# A nanobody against Dictyostelium thioredoxin-5

The target is putative thioredoxin-5 from Dictyostelium discoideum: MYKEPKNESEYEAELKNAPVAVVYLTATWCGPCRAIAPVFTNISNAPENSKITFFKVDVDALKKLPVCESLQGVPTFIAYRNGEEQERFSGANKVALENMVKKLL

The starting binder is a nanobody of 119 residues: EVQLVESGGGLVQAGGSLRLSCAASGFTFSSYEMGWYRQAPGKQRVVVASIKTDGSTKYANSVKGRFTISRDNAKNTVYLQMNSLKPEDTAVYYCARFKRDGLIIKFSWGQGTQVTVSS

The predicted pose of the binder on its target:
């Protein structure tokens, strides 16, 4: 299951409290985002990934977040440990997403 | 450095017209889809109109027939002609560029220009 924070404050509070997180940055106008969304959802529901907190963030809805203000590409995936960014990549790349998640386990 | 600079906003009475301009620099303008988005107070930023590299256009239903998007690749400029303006058109209007690059959509926004339509 992924979380979809309704505002910037909720997102920042929940990310701060997540020991391990993956953030999926998306937009409604993004075709590649729609293609990888089922993959992200399936990964977020997999029992082996239960230690990871998954976030889905719409960049227009939470546009004031620093990560959204500086973003120039979607989809983008960011891995965090204790609120600290470990890596990120952009693009609807299933293999890259699977590898990112595996590294966090 | 990518720059999108909007101009032409202002205060106008209902039924009036405005023409917005967006001067673009720092990228190959002709290779990008361009668009206008707007954000009313307390609402999400939404699409108004877009124009592809081949000149084909799309419009939100709320503005179809009243607004016209156009581009001038020689001047690196995209325009939004807004006619028959209504108070509900009041918003900050953002110029945007978009390009699909394989598995990613690349995008940039301008700073916005305020349009206020008074009754």

Residues are numbered sequentially along each chain, not by an antibody scheme. The site centres on the target's Trp29, Cys30 and Pro32, together with the stretches Leu71 to Pro75 and Ser90 to Ala92. The binder's CDR3 loop lies across them, its Leu103, Ile105 and Phe107 forming backbone hydrogen bonds with target Ala92, Val74 and Gln72, respectively. Nearby, the binder's framework residues Gln39, Gln44 and Arg45 meet a largely polar target patch of Asp60, Ala61 and Lys63.

All structures and binding effects here come from computation, not experiment. Each variant is compared with the parent sequence, meaning the best design up to that point.

## The CDR3 loop along the site

What does Ile104Val do in the binder's CDR3? The variant ranks slightly higher and becomes the parent sequence. Isoleucine rests against target Gly73, Ser90 and Gly91, while valine, shorter by one carbon, sits against Gly73 and Val74. The smaller branched side chain may settle a little more easily on this glycine-rich surface.

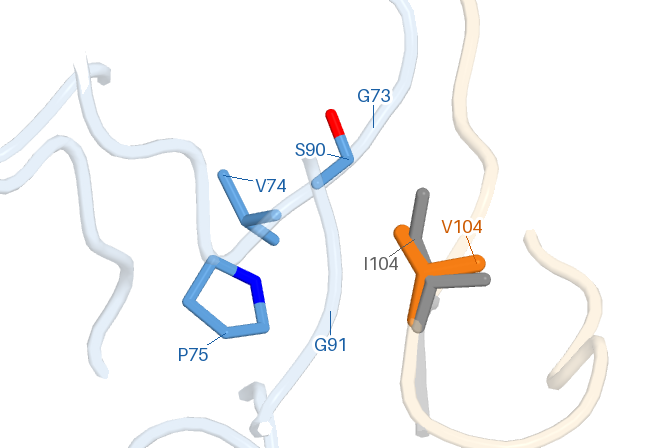
Ile104Val is shown with the old side chain in gray, the new one in orange, and target Gly73, Val74, Pro75, Ser90 and Gly91 in blue. Only one of the repeated predictions is pictured each time, with dashes for its possible hydrogen bonds; the text goes by what most predictions agree on, which may be fewer bonds.

How does Leu103Glu fare, one position earlier? Predicted binding is about the same, so the parent sequence stays. Glutamate gives up leucine's contact with target Asn93 but still lies against Gly91 and Ala92, and binder Arg45 stops packing against target Lys63. The hydrogen bond to Ala92 survives, and its reliance on backbone atoms may explain the tolerance.

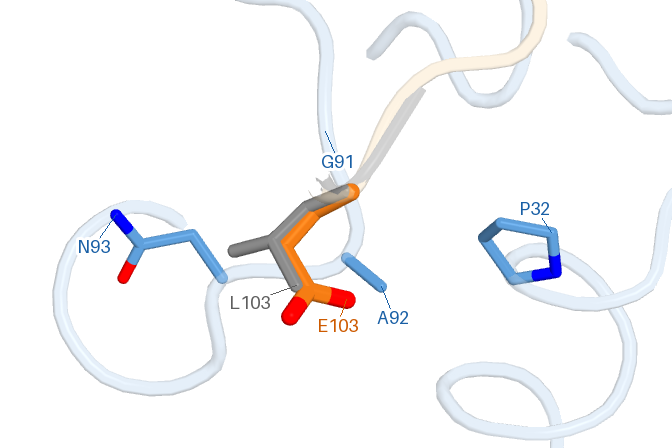
Leu103Glu appears beside target Pro32, Gly91, Ala92 and Asn93.

What happens when Gly102Ala adds a methyl group to the loop? The ranking hardly moves, and the substitution is not kept. Glycine has no consistent partner, whereas alanine grazes target Pro32. Binder Val104 gains contact with target Gly91, but the framework loses packing against target Ala61 and Lys63, so small changes may cancel.

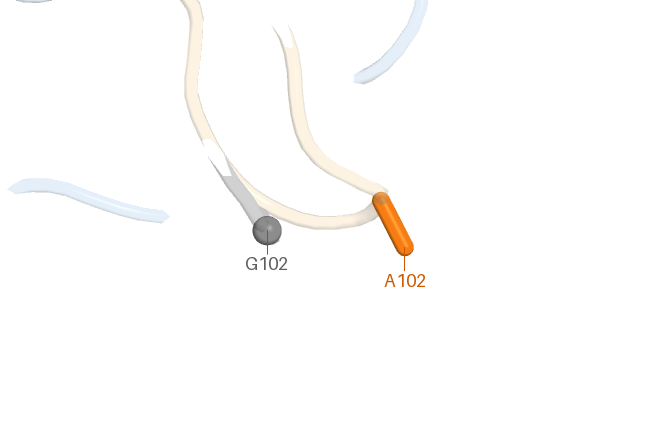
Gly102Ala is shown with no target residue near enough to draw.

Does reversing a CDR3 charge with Arg100Glu matter? By the score, the variant is level with the parent sequence, which stays. Both side chains lean on target Pro32, although binder Arg45 loses its packing against target Lys63. Proline is uncharged, so the carbon stem of either residue can probably supply this contact.

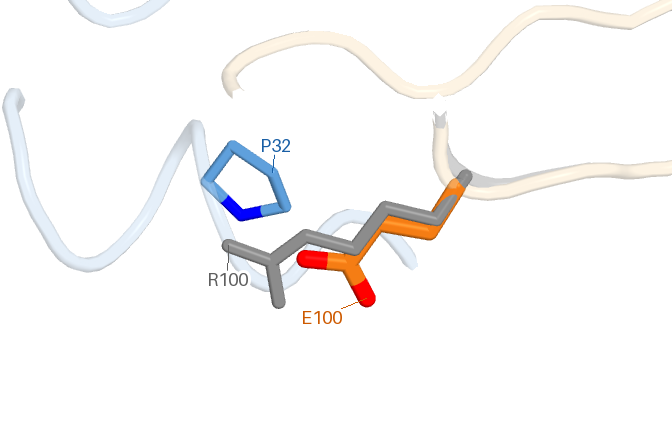
Arg100Glu is drawn next to target Pro32.

What comes of Ser108Leu at the end of CDR3? It ranks about the same and is set aside. Serine and leucine alike only brush target Gln72, and binder Arg45 again stops packing against target Lys63. The added hydrophobic bulk apparently finds nothing to fill.

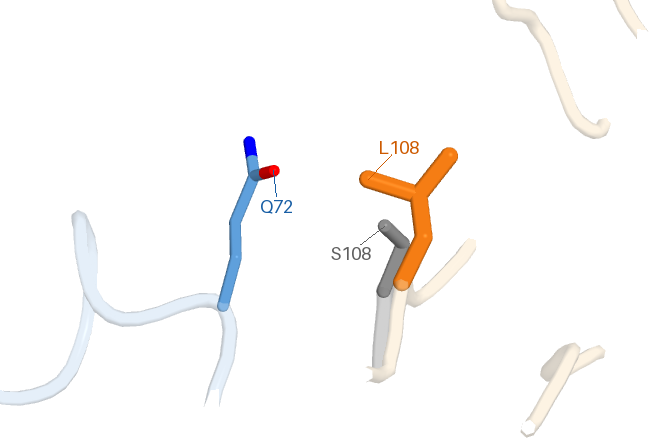
Ser108Leu is shown with target Gln72.

What about its neighbour, with Phe107Leu? This variant is predicted to bind far more weakly and is dropped. Phenylalanine contacts target Trp29 and the whole run from Leu71 to Val74, while its backbone bonds to Gln72. With leucine, the binder cannot be placed reliably. Since leucine is also hydrophobic, the size and flat shape of the ring seem to be what matter.

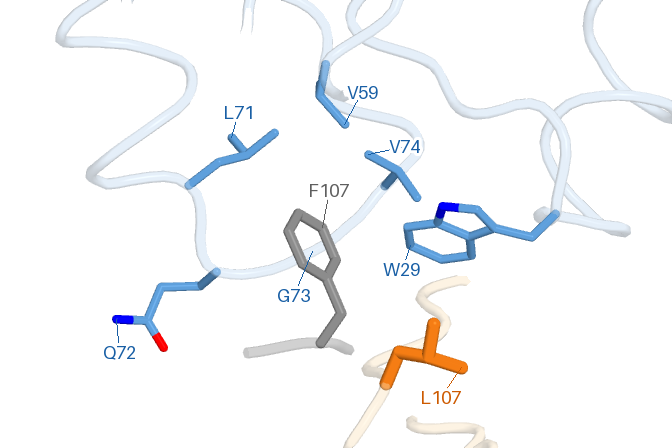
Phe107Leu appears among target Trp29, Val59 and Leu71 to Val74.

How do Leu103Ile, Val104Ile, Ile105Tyr and Lys106Asn behave together? They rank far lower, and none is kept. In the parent sequence, Ile105 nestles against target Trp29, Cys30 and Pro32, while Lys106 skims Gln72 and Gly73. The variant yields no dependable model of the complex. Tyrosine may be too large for the isoleucine's place, but the four substitutions cannot be separated.

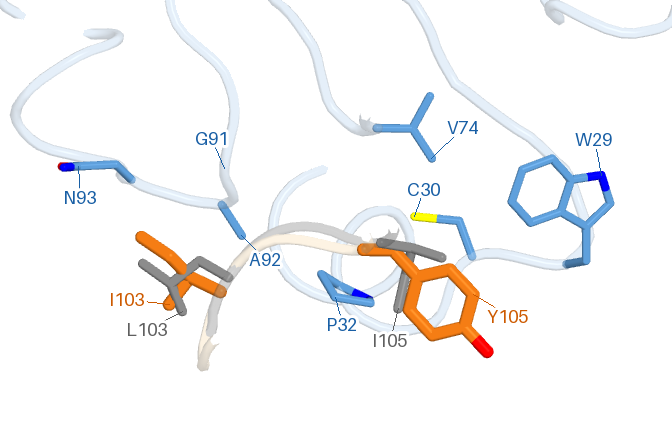
Ile105Tyr and Leu103Ile are shown with target Trp29, Cys30, Pro32, Val74 and Gly91 to Asn93.

What follows from combining Arg100Tyr, Leu103Arg, Ile105Leu and Phe107Ile? The result is greatly inferior by the score, and the parent sequence stands. The original residues reach from target Trp29 and Pro32 to Val74 and Ala92, but the variant's placement is too uncertain to assign new contacts. Losing the Phe107 ring could be enough, given the effect of Phe107Leu, though the other substitutions may contribute.

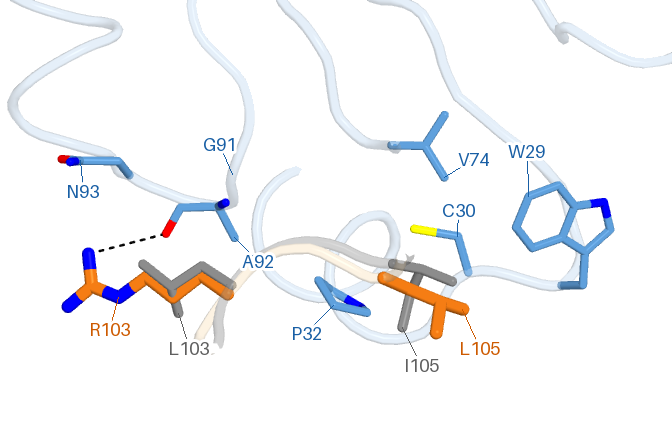
Leu103Arg and Ile105Leu are drawn with target Trp29, Cys30, Pro32, Val74 and Gly91 to Asn93.

## The CDR3 stretch near target Pro32

What is the effect of Arg100Lys, Asp101Thr, Gly102Ala and Leu103Glu as a set? The variant is predicted to bind slightly more tightly, and all four enter the parent sequence. Lys100 lacks arginine's contact with target Pro32, which Thr101 and Ala102 now touch lightly. Glu103 keeps only the backbone bond to target Ala92, and Val104 gains target Gly91. Binder Gln39 loses its hydrogen bond to target Lys63, and Arg45 its packing there. These contacts do not readily explain the gain, and no single substitution can be credited.

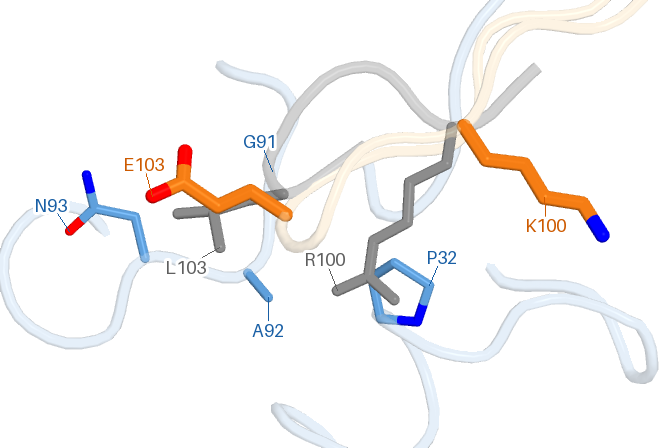
Leu103Glu and Arg100Lys appear with target Pro32, Gly91, Ala92 and Asn93.

How does Thr101Asn compare? It ranks about level, so threonine remains. Either small polar residue just reaches target Pro32. In the framework, Gln39 and Tyr94 gain hydrogen bonds to target Lys63 and Gln44 meets target Asp58, a reminder that extra modelled contacts need not raise the ranking.

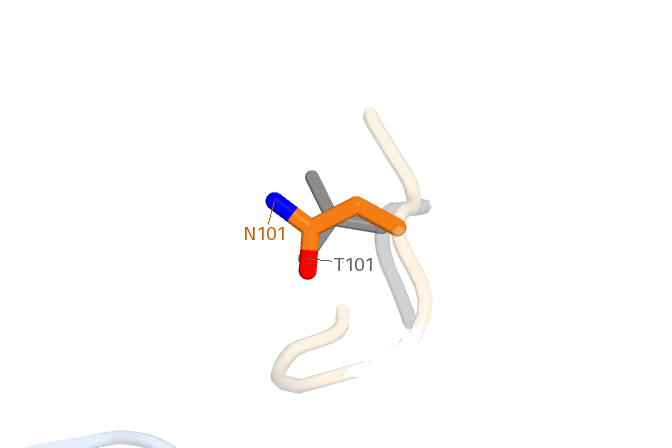
Thr101Asn is shown without target residues, as none lies close enough.

## CDR3 beside target Gln72 and Gly73

What does Phe107Leu do in this revised loop? It again ranks far lower and is discarded. The ring's contacts with target Trp29 and Leu71 to Val74 give way to a complex with no trustworthy arrangement. The same result in two backgrounds strengthens the inference that this ring anchors the loop.

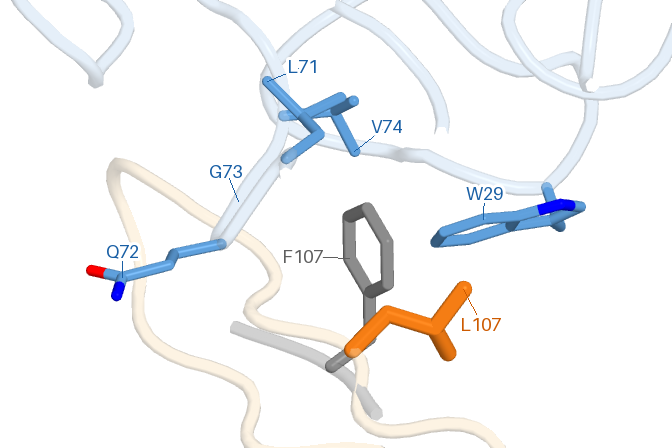
Phe107Leu is drawn against target Trp29 and Leu71 to Val74.

What changes when Lys106Arg exchanges one positive side chain for another? The variant is slightly superior by the score and becomes the parent sequence. Arginine retains lysine's glancing contacts with target Gln72 and Gly73 and extends to Ser90, while binder Gln39 regains its hydrogen bond to target Lys63. The longer reach and broader polar tip may help, though these contacts are faint.

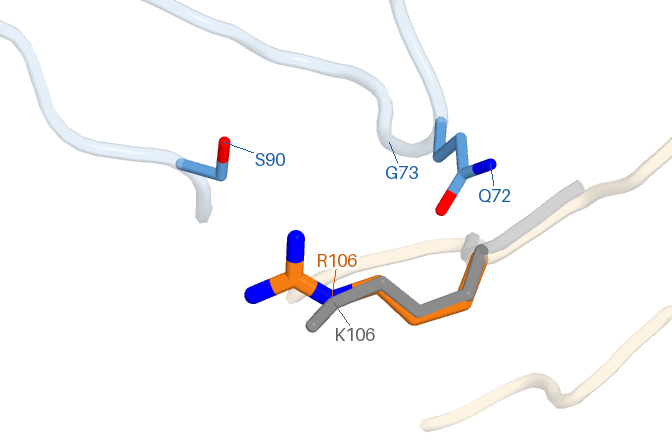
Lys106Arg is shown near target Gln72, Gly73 and Ser90.

How does the loop respond to a hydroxyl group from Val104Thr? Predicted binding is essentially unchanged, and valine stays. Its packing against target Gly73, Ser90 and Gly91 is replaced by light contacts with Pro32, Val74, Pro75, Ser90 and Gly91, while binder Val47 meets target Trp29. Threonine resembles valine in outline, suggesting that shape counts for more than strict hydrophobicity here.

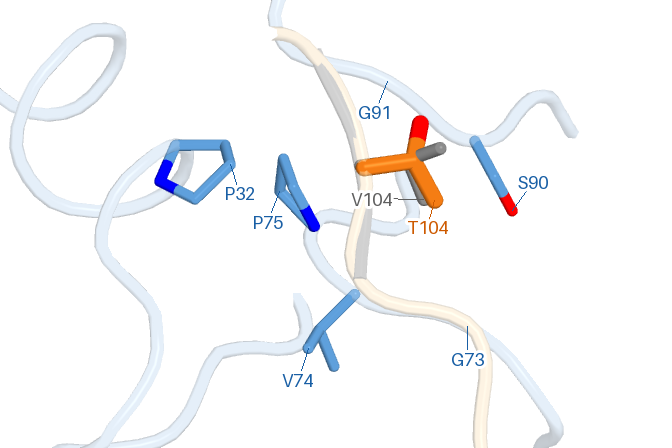
Val104Thr appears among target Pro32, Gly73 to Pro75, Ser90 and Gly91.

Where do Phe98Ala, Thr101Tyr, Val104Trp and Phe107Gln leave the design? It is predicted to bind much more weakly, so none is adopted. The parent sequence sets both phenylalanines against target Trp29 and holds Val104 close to target Gly73 and Gly91. No convincing binding arrangement emerges for the variant. Removal of the Phe107 ring is a likely cause, and the bulky tryptophan may add to it.

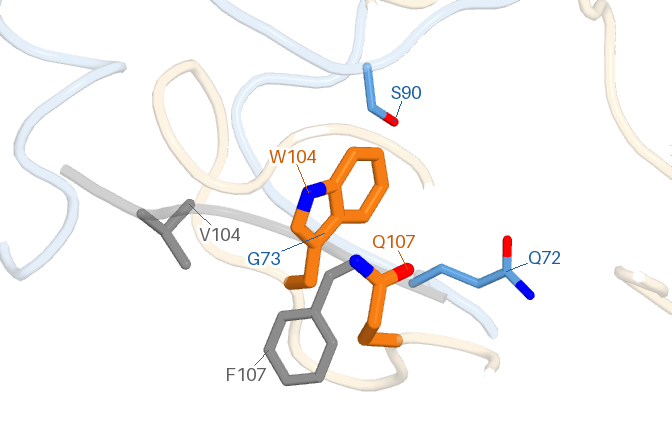
Val104Trp and Phe107Gln are shown near target Gln72, Gly73 and Ser90, with the old binder superimposed on the new pose.

And what of Thr101Ile, Glu103Tyr, Val104Phe and Ile105Ala? This set ranks far lower and is also dropped. Although Phe107 remains, the binder's position becomes uncertain. Alanine probably cannot fill the space Ile105 occupies against target Trp29, Cys30 and Pro32, and phenylalanine may crowd the target glycines beneath position 104. Neither effect is isolated.

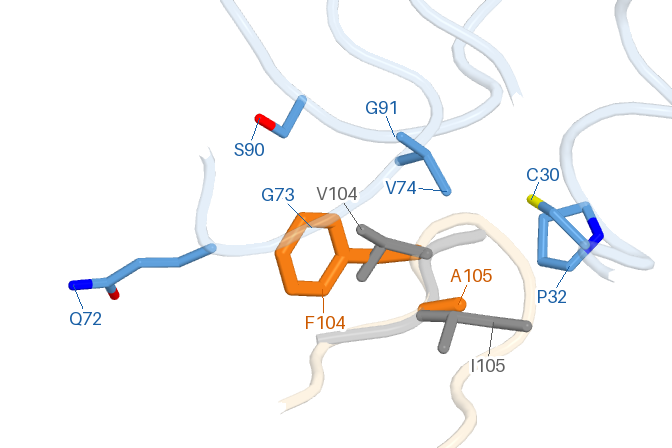
Val104Phe and Ile105Ala are drawn with target Cys30, Pro32, Gln72 to Val74, Ser90 and Gly91.

## CDR2 and the earlier part of CDR3

What results when Thr57Ala in CDR2 joins Lys99Glu, Ala102Pro and Val104Ile in CDR3? The variant is inferior by the score and is not kept. Binder positions 57 and 99 have no stable target contact before or after, and positions 102 and 104 keep their partners. The framework, however, loses the hydrogen bonds from Gln39 to target Lys63 and from Gln44 to target Asp58. An indirect effect, perhaps on loop shape or charge, is plausible.

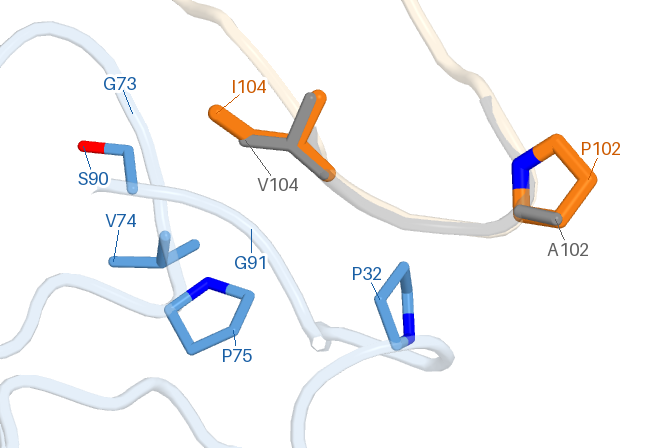
Val104Ile and Ala102Pro appear with target Pro32, Gly73 to Pro75, Ser90 and Gly91.

What does Phe98Leu do near the base of CDR3? It ranks higher and is carried into the parent sequence. Phenylalanine rests on target Trp29, whereas leucine makes no lasting target contact, and binder Gln44 gains packing against target Asp58. The local contacts do not explain the improvement, though a smaller residue might let its neighbours settle better.

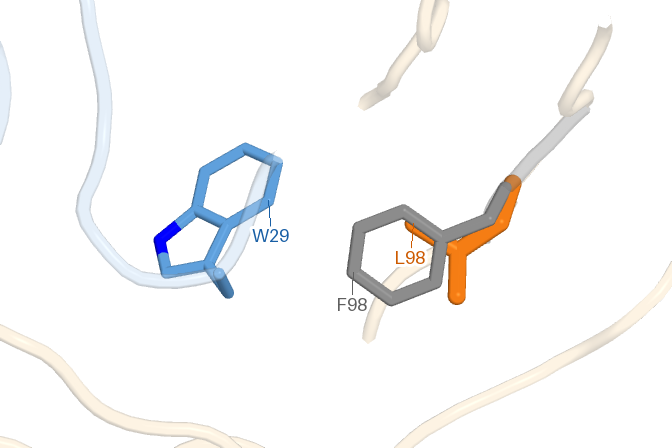
Phe98Leu is shown beside target Trp29.

How do Ser56Ile and Thr57Ala in CDR2 fare alongside Ala102Pro and Val104Ile? The score barely distinguishes this variant from the parent sequence, which stays. The CDR2 positions still lack steady contacts, proline brushes target Pro32 as alanine does, and Ile104 adds target Ser90. Binder Gln44 gains target Thr28, while binder Tyr94 loses its bond to target Lys63. Three of these substitutions also occur in the lower-ranked set containing Lys99Glu, which casts suspicion on that charge reversal, although the backgrounds differ.

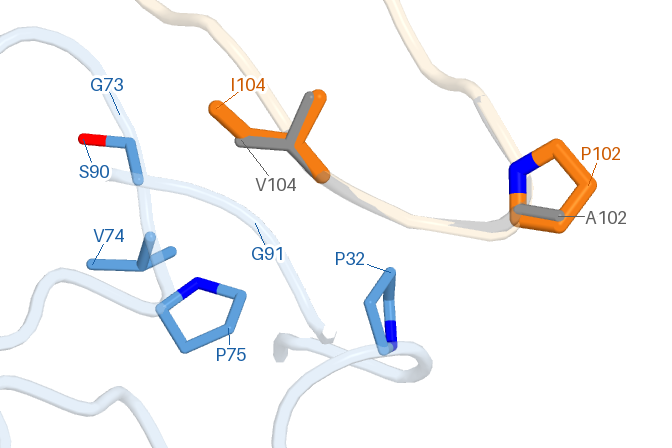
Val104Ile and Ala102Pro are drawn among target Pro32, Gly73 to Pro75, Ser90 and Gly91.

What does Ala102Pro do alone? Predicted binding is much the same, and alanine is retained. Both residues only graze target Pro32. Binder Gln44 trades its contacts with target Asp58 for packing against Thr28, and binder Tyr94 loses its bond to target Lys63. The loop seems to accept proline's restricted backbone without benefiting from it.

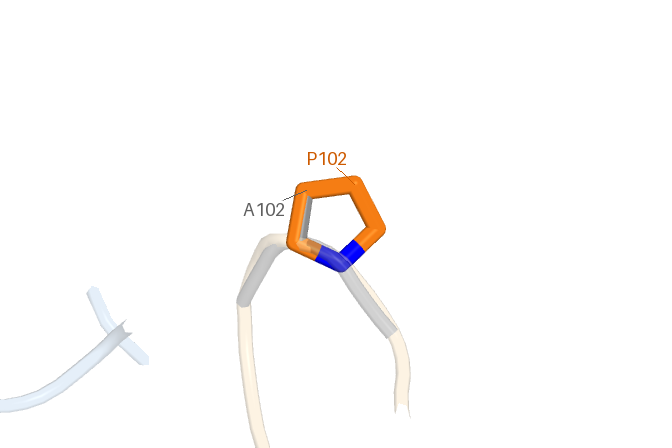
Ala102Pro is shown with no target residue within drawing distance.

## The whole interface

The best design overall is the Phe98Leu variant: EVQLVESGGGLVQAGGSLRLSCAASGFTFSSYEMGWYRQAPGKQRVVVASIKTDGSTKYANSVKGRFTISRDNAKNTVYLQMNSLKPEDTAVYYCARLKKTAEVIRFSWGQGTQVTVSS

It carries Phe98Leu, Arg100Lys, Asp101Thr, Gly102Ala, Leu103Glu, Ile104Val and Lys106Arg. It ranks far higher than the starting design, and its interface is predicted with moderate confidence.

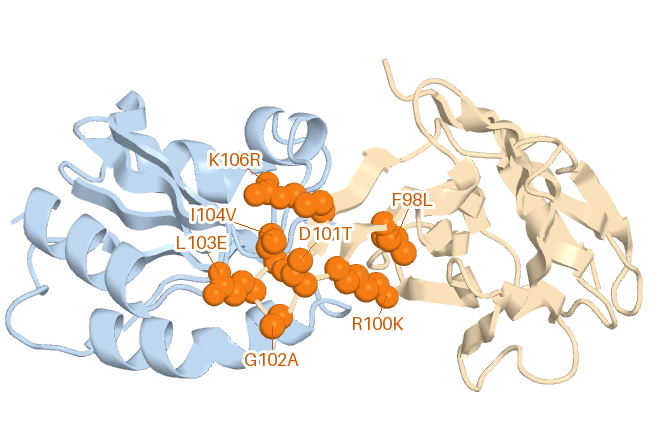
The final complex is shown with the target in pale blue, the binder in pale orange and side chains that differ from the start as orange spheres.

What does this target want from a binder? The predictions favor a CDR3 whose backbone bonds to target Ala92, Val74 and Gln72 through positions 103, 105 and 107. The clearest preference is for phenylalanine at 107, against target Trp29 and Leu71 to Val74. Isoleucine at 105 supplies hydrophobic packing against target Trp29, Cys30 and Pro32, though it is never varied alone. Around this core, the predictions favor a compact branched residue at 104, leucine over phenylalanine at 98 and, slightly, arginine over lysine at 106.

The modelled framework completes the interface. Binder Tyr37 and Trp109 bring aromatic surfaces to target Trp29, while polar Gln39, Gln44, Arg45 and Tyr94 engage target Asp58, Asp60 and Lys63. Binder positions 100 to 103 and 108 tolerate some variety. The predictions argue most firmly against removing the Phe107 ring and, more tentatively, against replacing Ile105, putting a large aromatic residue at 104 or reversing the charge of Lys99.